Engineer: A lysine juts from a largely greasy stretch of helix at this site on the target, Replication factor A protein 3 from Tremellomycetes. The binder is a helical miniprotein of 84 residues.

The target sequence is: MSLFGPTPRVNAARLAQYKSQTVRLTGKVVRMDGDTAIIEASDGGQVQIKLHREANISDPFVEILGKVNDDLTIKVFSSMNLGSDLDLGVVEKVVQLAHTDKASGVFSD

The starting binder is: QGPSSIKQKLKKEIEKTYEKAKKKLKKKVGEEDEEDAVQLLGFLYYEIIQRLKKQSDEEVEENPEKFKKSAEDELEKIFEFLIQ

Computed backbone of the complex, before any changes:
Amino acid sequence: MSLFGPTPRVNAARLAQYKSQTVRLTGKVVRMDGDTAIIEASDGGQVQIKLHREANISDPFVEILGKVNDDLTIKVFSSMNLGSDLDLGVVEKVVQLAHTDKASGVFSD
Amino acid sequence: QGPSSIKQKLKKEIEKTYEKAKKKLKKKVGEEDEEDAVQLLGFLYYEIIQRLKKQSDEEVEENPEKFKKSAEDELEKIFEFLIQ
């Protein structure tokens, strides 16, 4: 897996572009409510995620991989804990870079 | 309980590759771009280390060189992109 791999890195504002697709969202856990959670994405937007039984979210910061629903919630396939001290500003720079025309040309002819 | 000795060895080896890439990056990019480039390389390195932590000890121990090669290839790809 790479910074510019096939699973697009997103923030909250980009979710509508990726309906029905698998995306990668990095953010801070705001609230956990049973099988759902609220994540603050790198652009500050809040995203509701729907967790499966085996989800193991135990850190304040996480990366989730999941499918974007029509209501812009995310059905989580997997999660990775990223510790308690992550700079979401850097994450936002990564998201923006991954969506530039230059980045697209680098990974495709 | 404690971290696997194989994971600790891999972390140290990947860290050495990351530090070498970081030093080369600072020499190759201009001062105006250095902060952003170093931050991006550092974020990818951090993600690699978290992926190592997430993998089961058994998976890593079965073929530790596979993880190492993948990690080093990713660091190289990002380095090449950042110096363009």

How do they meet?

Analyst: All structures and binding effects here are computed, and none is measured. That lysine is target K93, met by binder D36, Q39 and L40 on helix 2. The same binder helix continues past target V94, L86, L82 and M80. Binder helix 4 lies against the target's N-terminus and the area around its L97 and K102. Each step makes a replacement in the parent sequence, meaning the best design so far, and is judged against it.

Engineer: Is L40M a gain-of-affinity replacement?

Analyst: Yes, predicted affinity improves greatly, and M40 enters the parent sequence. The leucine on helix 2 rests against target K93 and V94. Methionine keeps both and adds target L97, so it probably fits this nonpolar patch better. Elsewhere, binder L44 gains target V94 and binder F81 gains target L3, while binder F43 loses target V90 and binder R51 lets go of target M1.

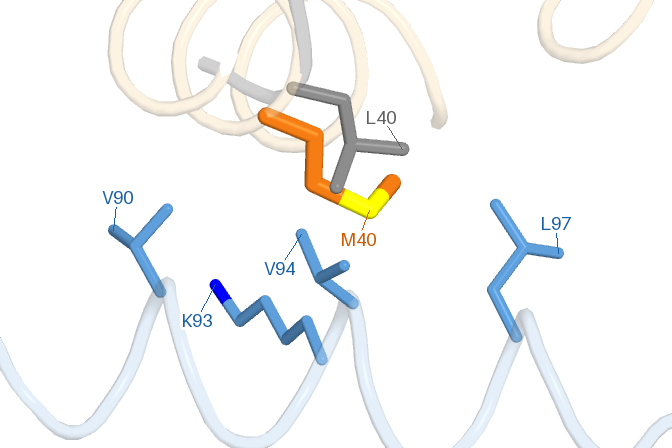
L40M beside target V90, K93, V94 and L97, with the old side chain gray, the new one orange and target residues blue. These views use one predicted model apiece and draw its polar contacts as dashes; the text counts only contacts that most of the models share.

Engineer: With F43L, does the binder become less sticky toward the target?

Analyst: Yes, it is predicted to be much less sticky. Binder F43, on helix 2, nestles among target L86, V91 and V94. With leucine, no reliable bound arrangement emerges. Leucine is still hydrophobic, but it may be too small to cover the surface that the ring covers.

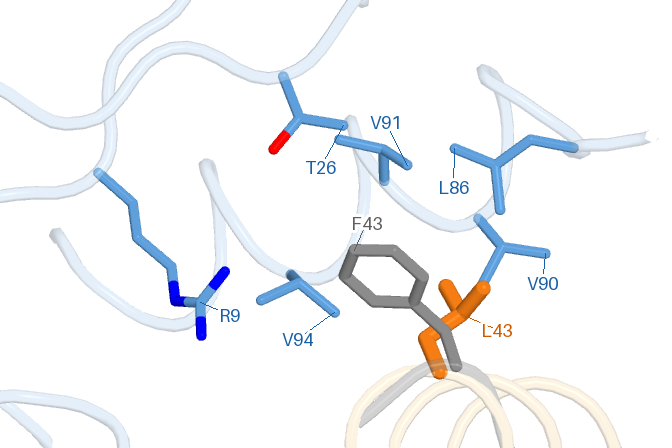
F43L laid onto the parent's pose, near target L86, V90, V91 and V94.

Engineer: Does F43W strengthen how the binder holds onto the target?

Analyst: No, modelled binding gets far weaker. The tryptophan variant cannot be placed with confidence, so there are no new contacts to compare. An aromatic ring alone seems insufficient, and the larger indole may not fit where phenylalanine meets target L86, V91 and V94.

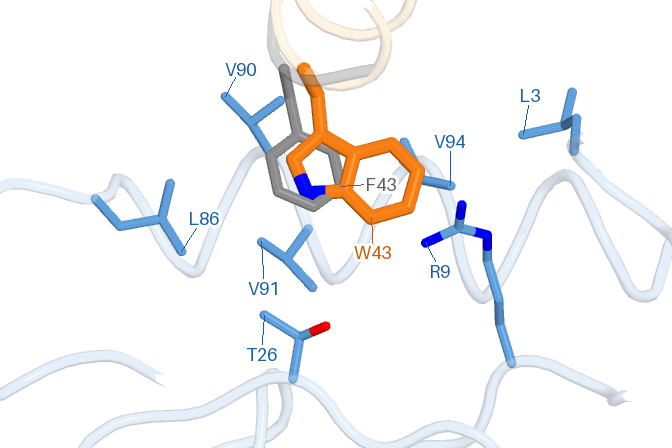
F43W laid onto the parent's pose, near target R9, T26, L86, V91 and V94.

Engineer: Does Q50K reduce the binder's affinity for the target?

Analyst: Yes, it sharply reduces predicted affinity. Binder Q50, farther along helix 2, lies against target M80 and L82, whereas the lysine variant has no dependable docking. A neutral amide may be tolerated against these nonpolar side chains where a charge is costly to shield from water.

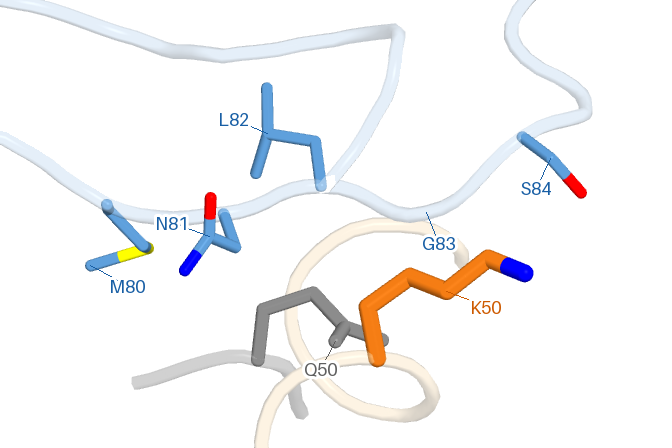
Q50K with target M80, N81 and L82.

Engineer: Verdict on E74R?

Analyst: Neutral in the predictions, so the parent sequence keeps E74. This helix 4 glutamate only grazes target L3. Arginine sits near the like charge of target R9, while binder R51 gains a salt bridge to target E63. Those effects may cancel, or the position may simply matter little.

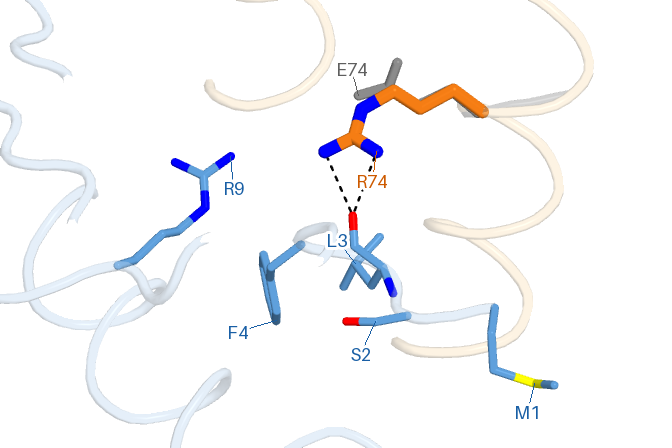
E74R with target S2, L3, F4 and R9.

Engineer: Is F43P a gain-of-affinity replacement?

Analyst: No, computed affinity falls steeply. The binder adopts a different pose, with the proline against target T100 instead of the L86, V91 and V94 cluster. Proline removes the aromatic ring and lacks the backbone amide hydrogen that a helix uses, so both the packing and helix 2 probably suffer.

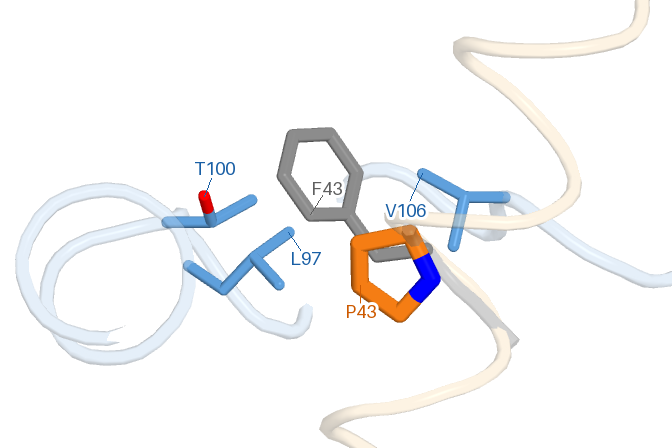
F43P with the old binder laid onto the new pose, near target L97, T100 and V106.

Engineer: With M40D, does the binder become less sticky?

Analyst: Yes, far less sticky by prediction. Methionine's contacts with target K93, V94 and L97 give way to an uncertain complex. One might expect aspartate to pair with the lysine, but this position seems to need a nonpolar side chain, and a short, charged one is a poor partner for valine and leucine.

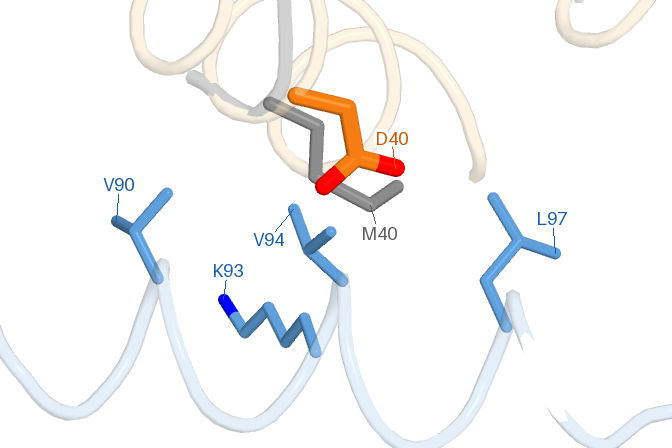
M40D laid onto the parent's pose, near target K93, V94 and L97.

Engineer: Does Q39Y strengthen the binder's hold?

Analyst: No, the hold is expected to be much weaker. Binder Q39, on helix 2, touches target V90 and hydrogen-bonds to target K93. No trustworthy pose appears with tyrosine. Its rigid, bulky ring may be unable to reproduce the fit and hydrogen bond of the slimmer amide.

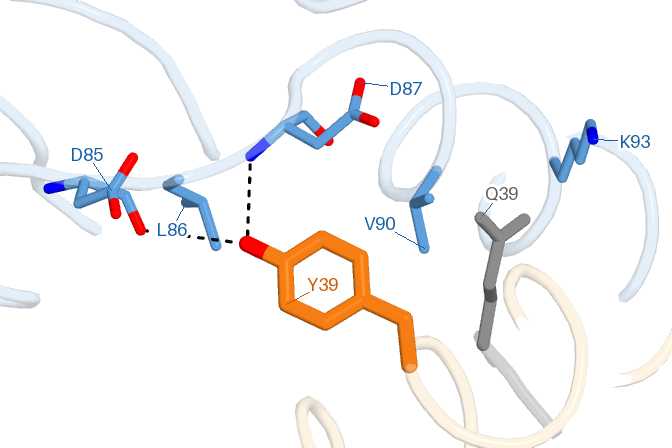
Q39Y with target D87, V90 and K93.

Engineer: Does D36N reduce affinity for the target?

Analyst: Yes, the predicted reduction is large. Binder D36, on helix 2, leans on target K93 and forms a salt bridge with it, while asparagine keeps no consistent target contact. The two side chains are similar in size, which points to the charge as what matters. Binder F81 also loses target L3 and F4, although binder R51 gains a salt bridge to target E63 and binder E74 meets target F4.

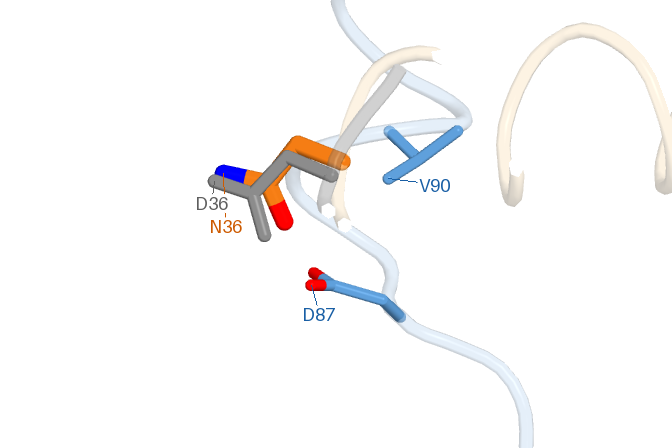
D36N with the old binder laid onto the new pose, near target D87 and V90.

Engineer: Verdict on Y46P?

Analyst: Strongly detrimental, as modelled. Binder Y46 lies against target L82 and L86 and hydrogen-bonds to the backbone of that L82. The proline variant finds no convincing placement. Proline cannot supply the ring or the hydrogen bond, and it probably distorts helix 2 too, so these costs cannot be separated.

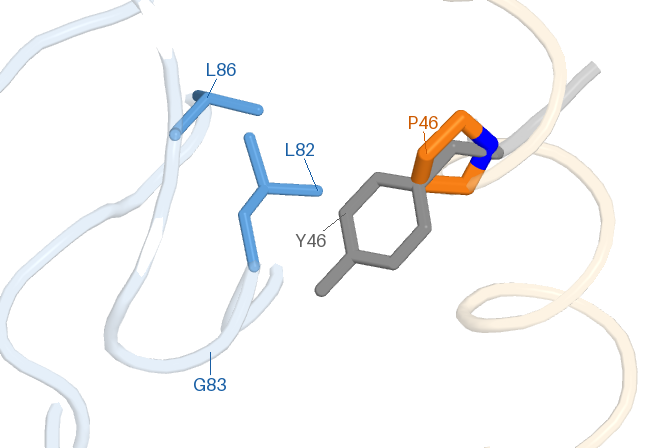
Y46P laid onto the parent's pose, near target L82, G83 and L86.

Engineer: Is Q84D a gain-of-affinity replacement?

Analyst: No, predicted affinity is essentially unchanged, and Q84 stays. This residue at the binder's C-terminus only brushes target K102. Aspartate makes a backbone hydrogen bond to that lysine, and binder F81 trades target L3 for V106. A bond at a chain end may add little because water competes for it.

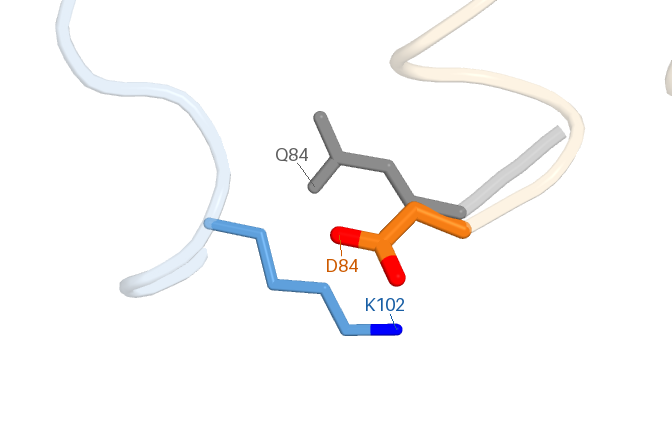
Q84D with target K102.

Engineer: With Q84H, does the binder become less sticky?

Analyst: No, it is computed to be about equally sticky, and the replacement is not kept. Histidine skims target K102 just as glutamine does, so it seems to offer nothing new. Binder I78 loses target L3 with no evident cost.

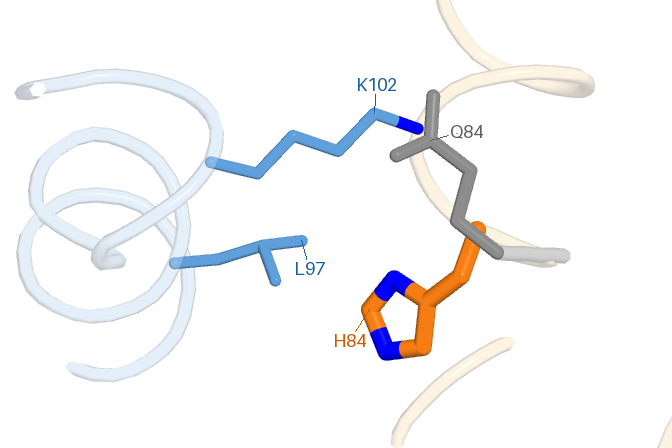
Q84H with target L97 and K102.

Engineer: Does D36Y strengthen the hold on the target?

Analyst: No, predicted binding gets far weaker, and the bound arrangement is left unresolved. Tyrosine cannot replace aspartate's salt bridge to target K93. Its bulk may also hurt, but since the small asparagine fares badly too, loss of the negative charge is the simplest shared explanation.

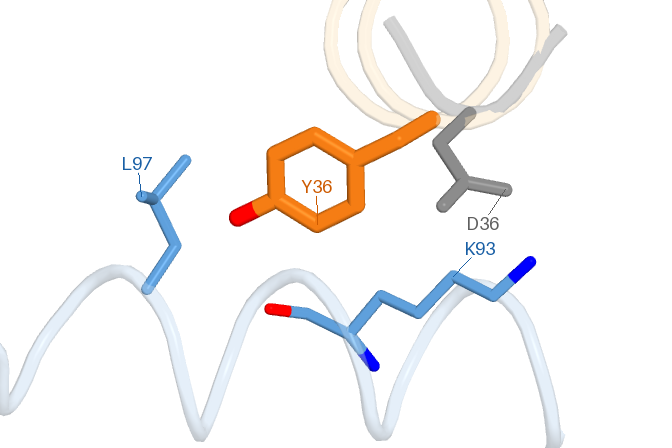
D36Y laid onto the parent's pose, near target K93 and L97.

Engineer: Does F43M reduce the binder's affinity?

Analyst: Yes, it greatly reduces modelled affinity, and no well-defined complex takes the place of the packing against target L86, V91 and V94. Methionine suits position 40, but here it joins leucine, tryptophan and proline as a poor substitute. This patch appears to select for phenylalanine's size and flat shape.

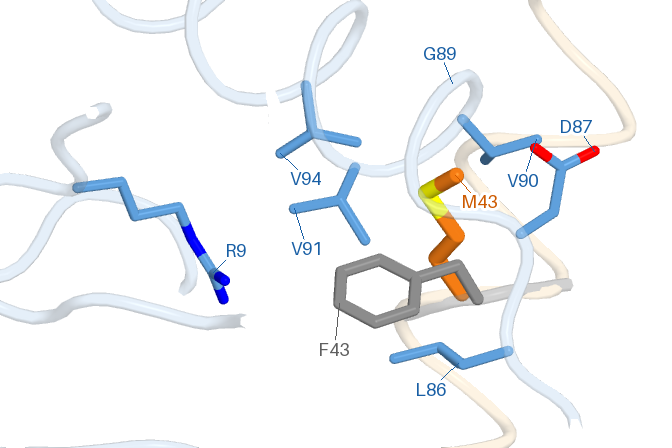
F43M laid onto the parent's pose, near target L86, V90, V91 and V94.

Engineer: Verdict on Q84R?

Analyst: Highly detrimental in the predictions. The binder's last residue shifts from a faint contact with target K102 to a faint one with target S104. Binder L44 loses target V94, and binder I78 and F81 lose target L3. In exchange, binder R51 meets target L3 and pairs with target E63, and binder K54 hydrogen-bonds to target S78. A positive charge near target K102 may be unwelcome, which would fit the tolerance of aspartate and mostly uncharged histidine, but such light contacts do not explain so large a loss.

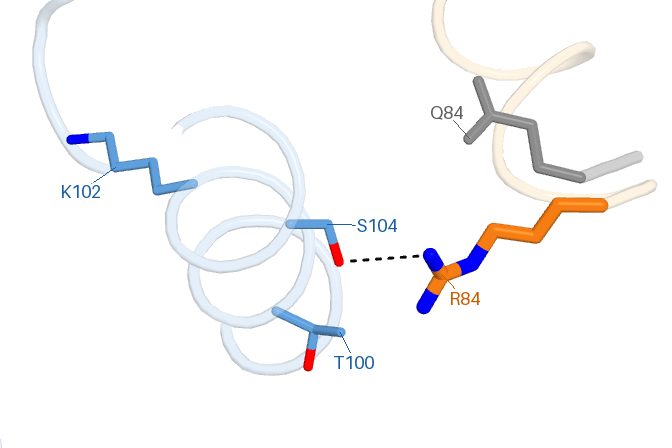
Q84R with target T100, K102 and S104.

Engineer: Is F81L a gain-of-affinity replacement?

Analyst: Yes, predicted affinity improves, and L81 joins M40 in the parent sequence. The phenylalanine on helix 4 touches target L3, F4, L97, K102 and A103. Leucine gives up L3 and F4, keeps the others, and adds target F107 and a backbone hydrogen bond to target K102. Binder I78 and the binder's own L82 now reach target L97, which suggests that the smaller side chain lets helix 4 settle better there. The gain comes even though binder Q39 loses its hydrogen bond to target K93, binder M40 loses target L97, and binder I78 loses target L3.

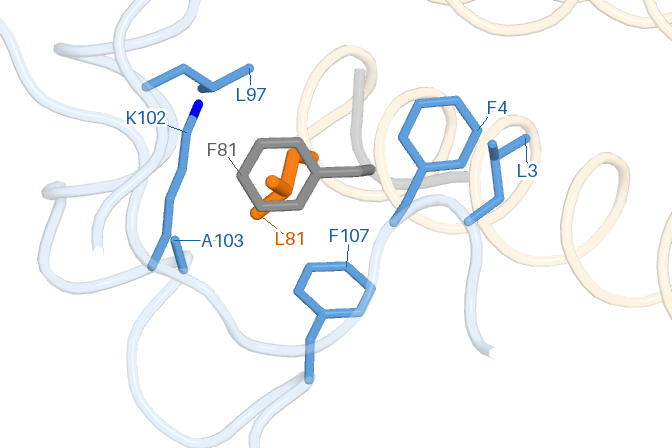
F81L with target L3, F4, L97, K102, A103 and F107.

Engineer: With Q50K in this parent sequence, does the binder become less sticky?

Analyst: Yes, it is again predicted to be much less sticky. This time there are contacts to compare: glutamine touches target M80 and L82, whereas lysine retains only M80. The same result in both backgrounds supports the idea that this nonpolar stretch of strand accommodates lysine poorly.

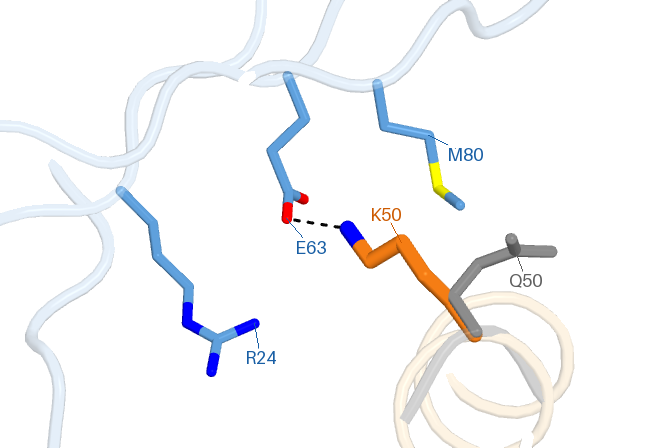
Q50K with the old binder laid onto the new pose, near target R24, E63 and M80.

Engineer: Does L44V strengthen the binder's hold?

Analyst: No, computed binding stays roughly where it is, so L44 remains. This helix 2 leucine contacts target F4 and V94, while the shorter valine merely grazes target R9. Binder I78 also loses target L97, and binder L81 stops packing against target K102. The contacts do not explain why these losses cost so little.

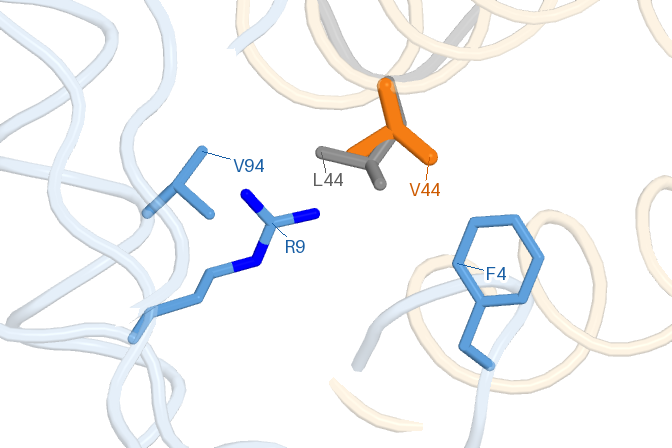
L44V with target F4, R9 and V94.

Engineer: Does M40I reduce affinity for the target?

Analyst: No, it leaves predicted affinity about as is, and M40 is retained. Isoleucine keeps target K93 and V94 and picks up target L97, which binder I78 and L82 both lose. Binder Q39 regains its hydrogen bond to target K93, binder F43 meets target V90, and binder L44 meets target F107. It looks like an even trade, with either nonpolar side chain suiting the patch.

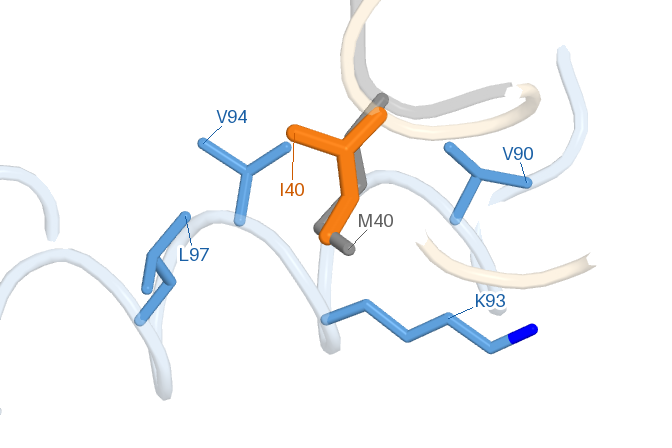
M40I with target V90, K93, V94 and L97.

Engineer: Which design comes out best overall?

Analyst: The one carrying L40M and F81L. It is predicted to bind far better than the starting binder, and its interface is modelled with confidence.

Its sequence is: QGPSSIKQKLKKEIEKTYEKAKKKLKKKVGEEDEEDAVQMLGFLYYEIIQRLKKQSDEEVEENPEKFKKSAEDELEKIFELLIQ

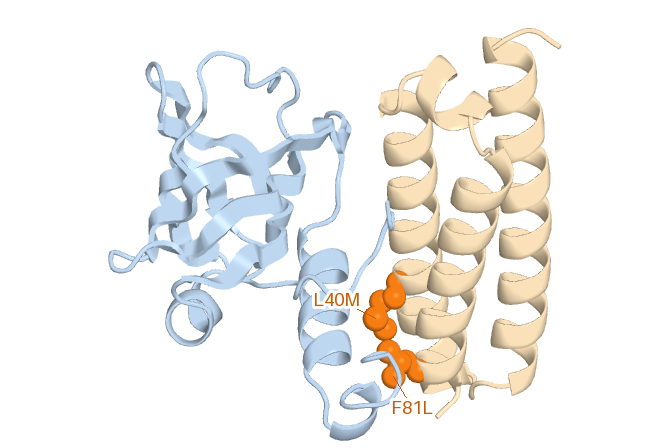
The whole final complex, with the target pale blue, the binder pale orange and the side chains changed by L40M and F81L as orange spheres.

Engineer: What does this target want from a binder?

Analyst: The predictions favor closely fitted nonpolar packing along binder helix 2, with polar contacts on either side. They prefer phenylalanine at 43 against target L86, V91 and V94, and methionine or isoleucine at 40 against target K93 and V94. On one side, they favor aspartate at 36 to pair with target K93, and glutamine at 39 beside target V90. On the other, they favor keeping binder Y46 and Q50 against the target's M80, L82 and L86, though each of those is compared with only one alternative. On helix 4, leucine is preferred to phenylalanine at 81, facing target L97, K102, A103 and F107.

They argue against removing the charge at binder position 36, putting aspartate at 40, lysine at 50 or arginine at 84, enlarging 39 to tyrosine, reshaping 43, or placing proline in the binding helix. Valine at 44, arginine at 74, and aspartate or histidine at 84 are tolerated but bring no predicted gain.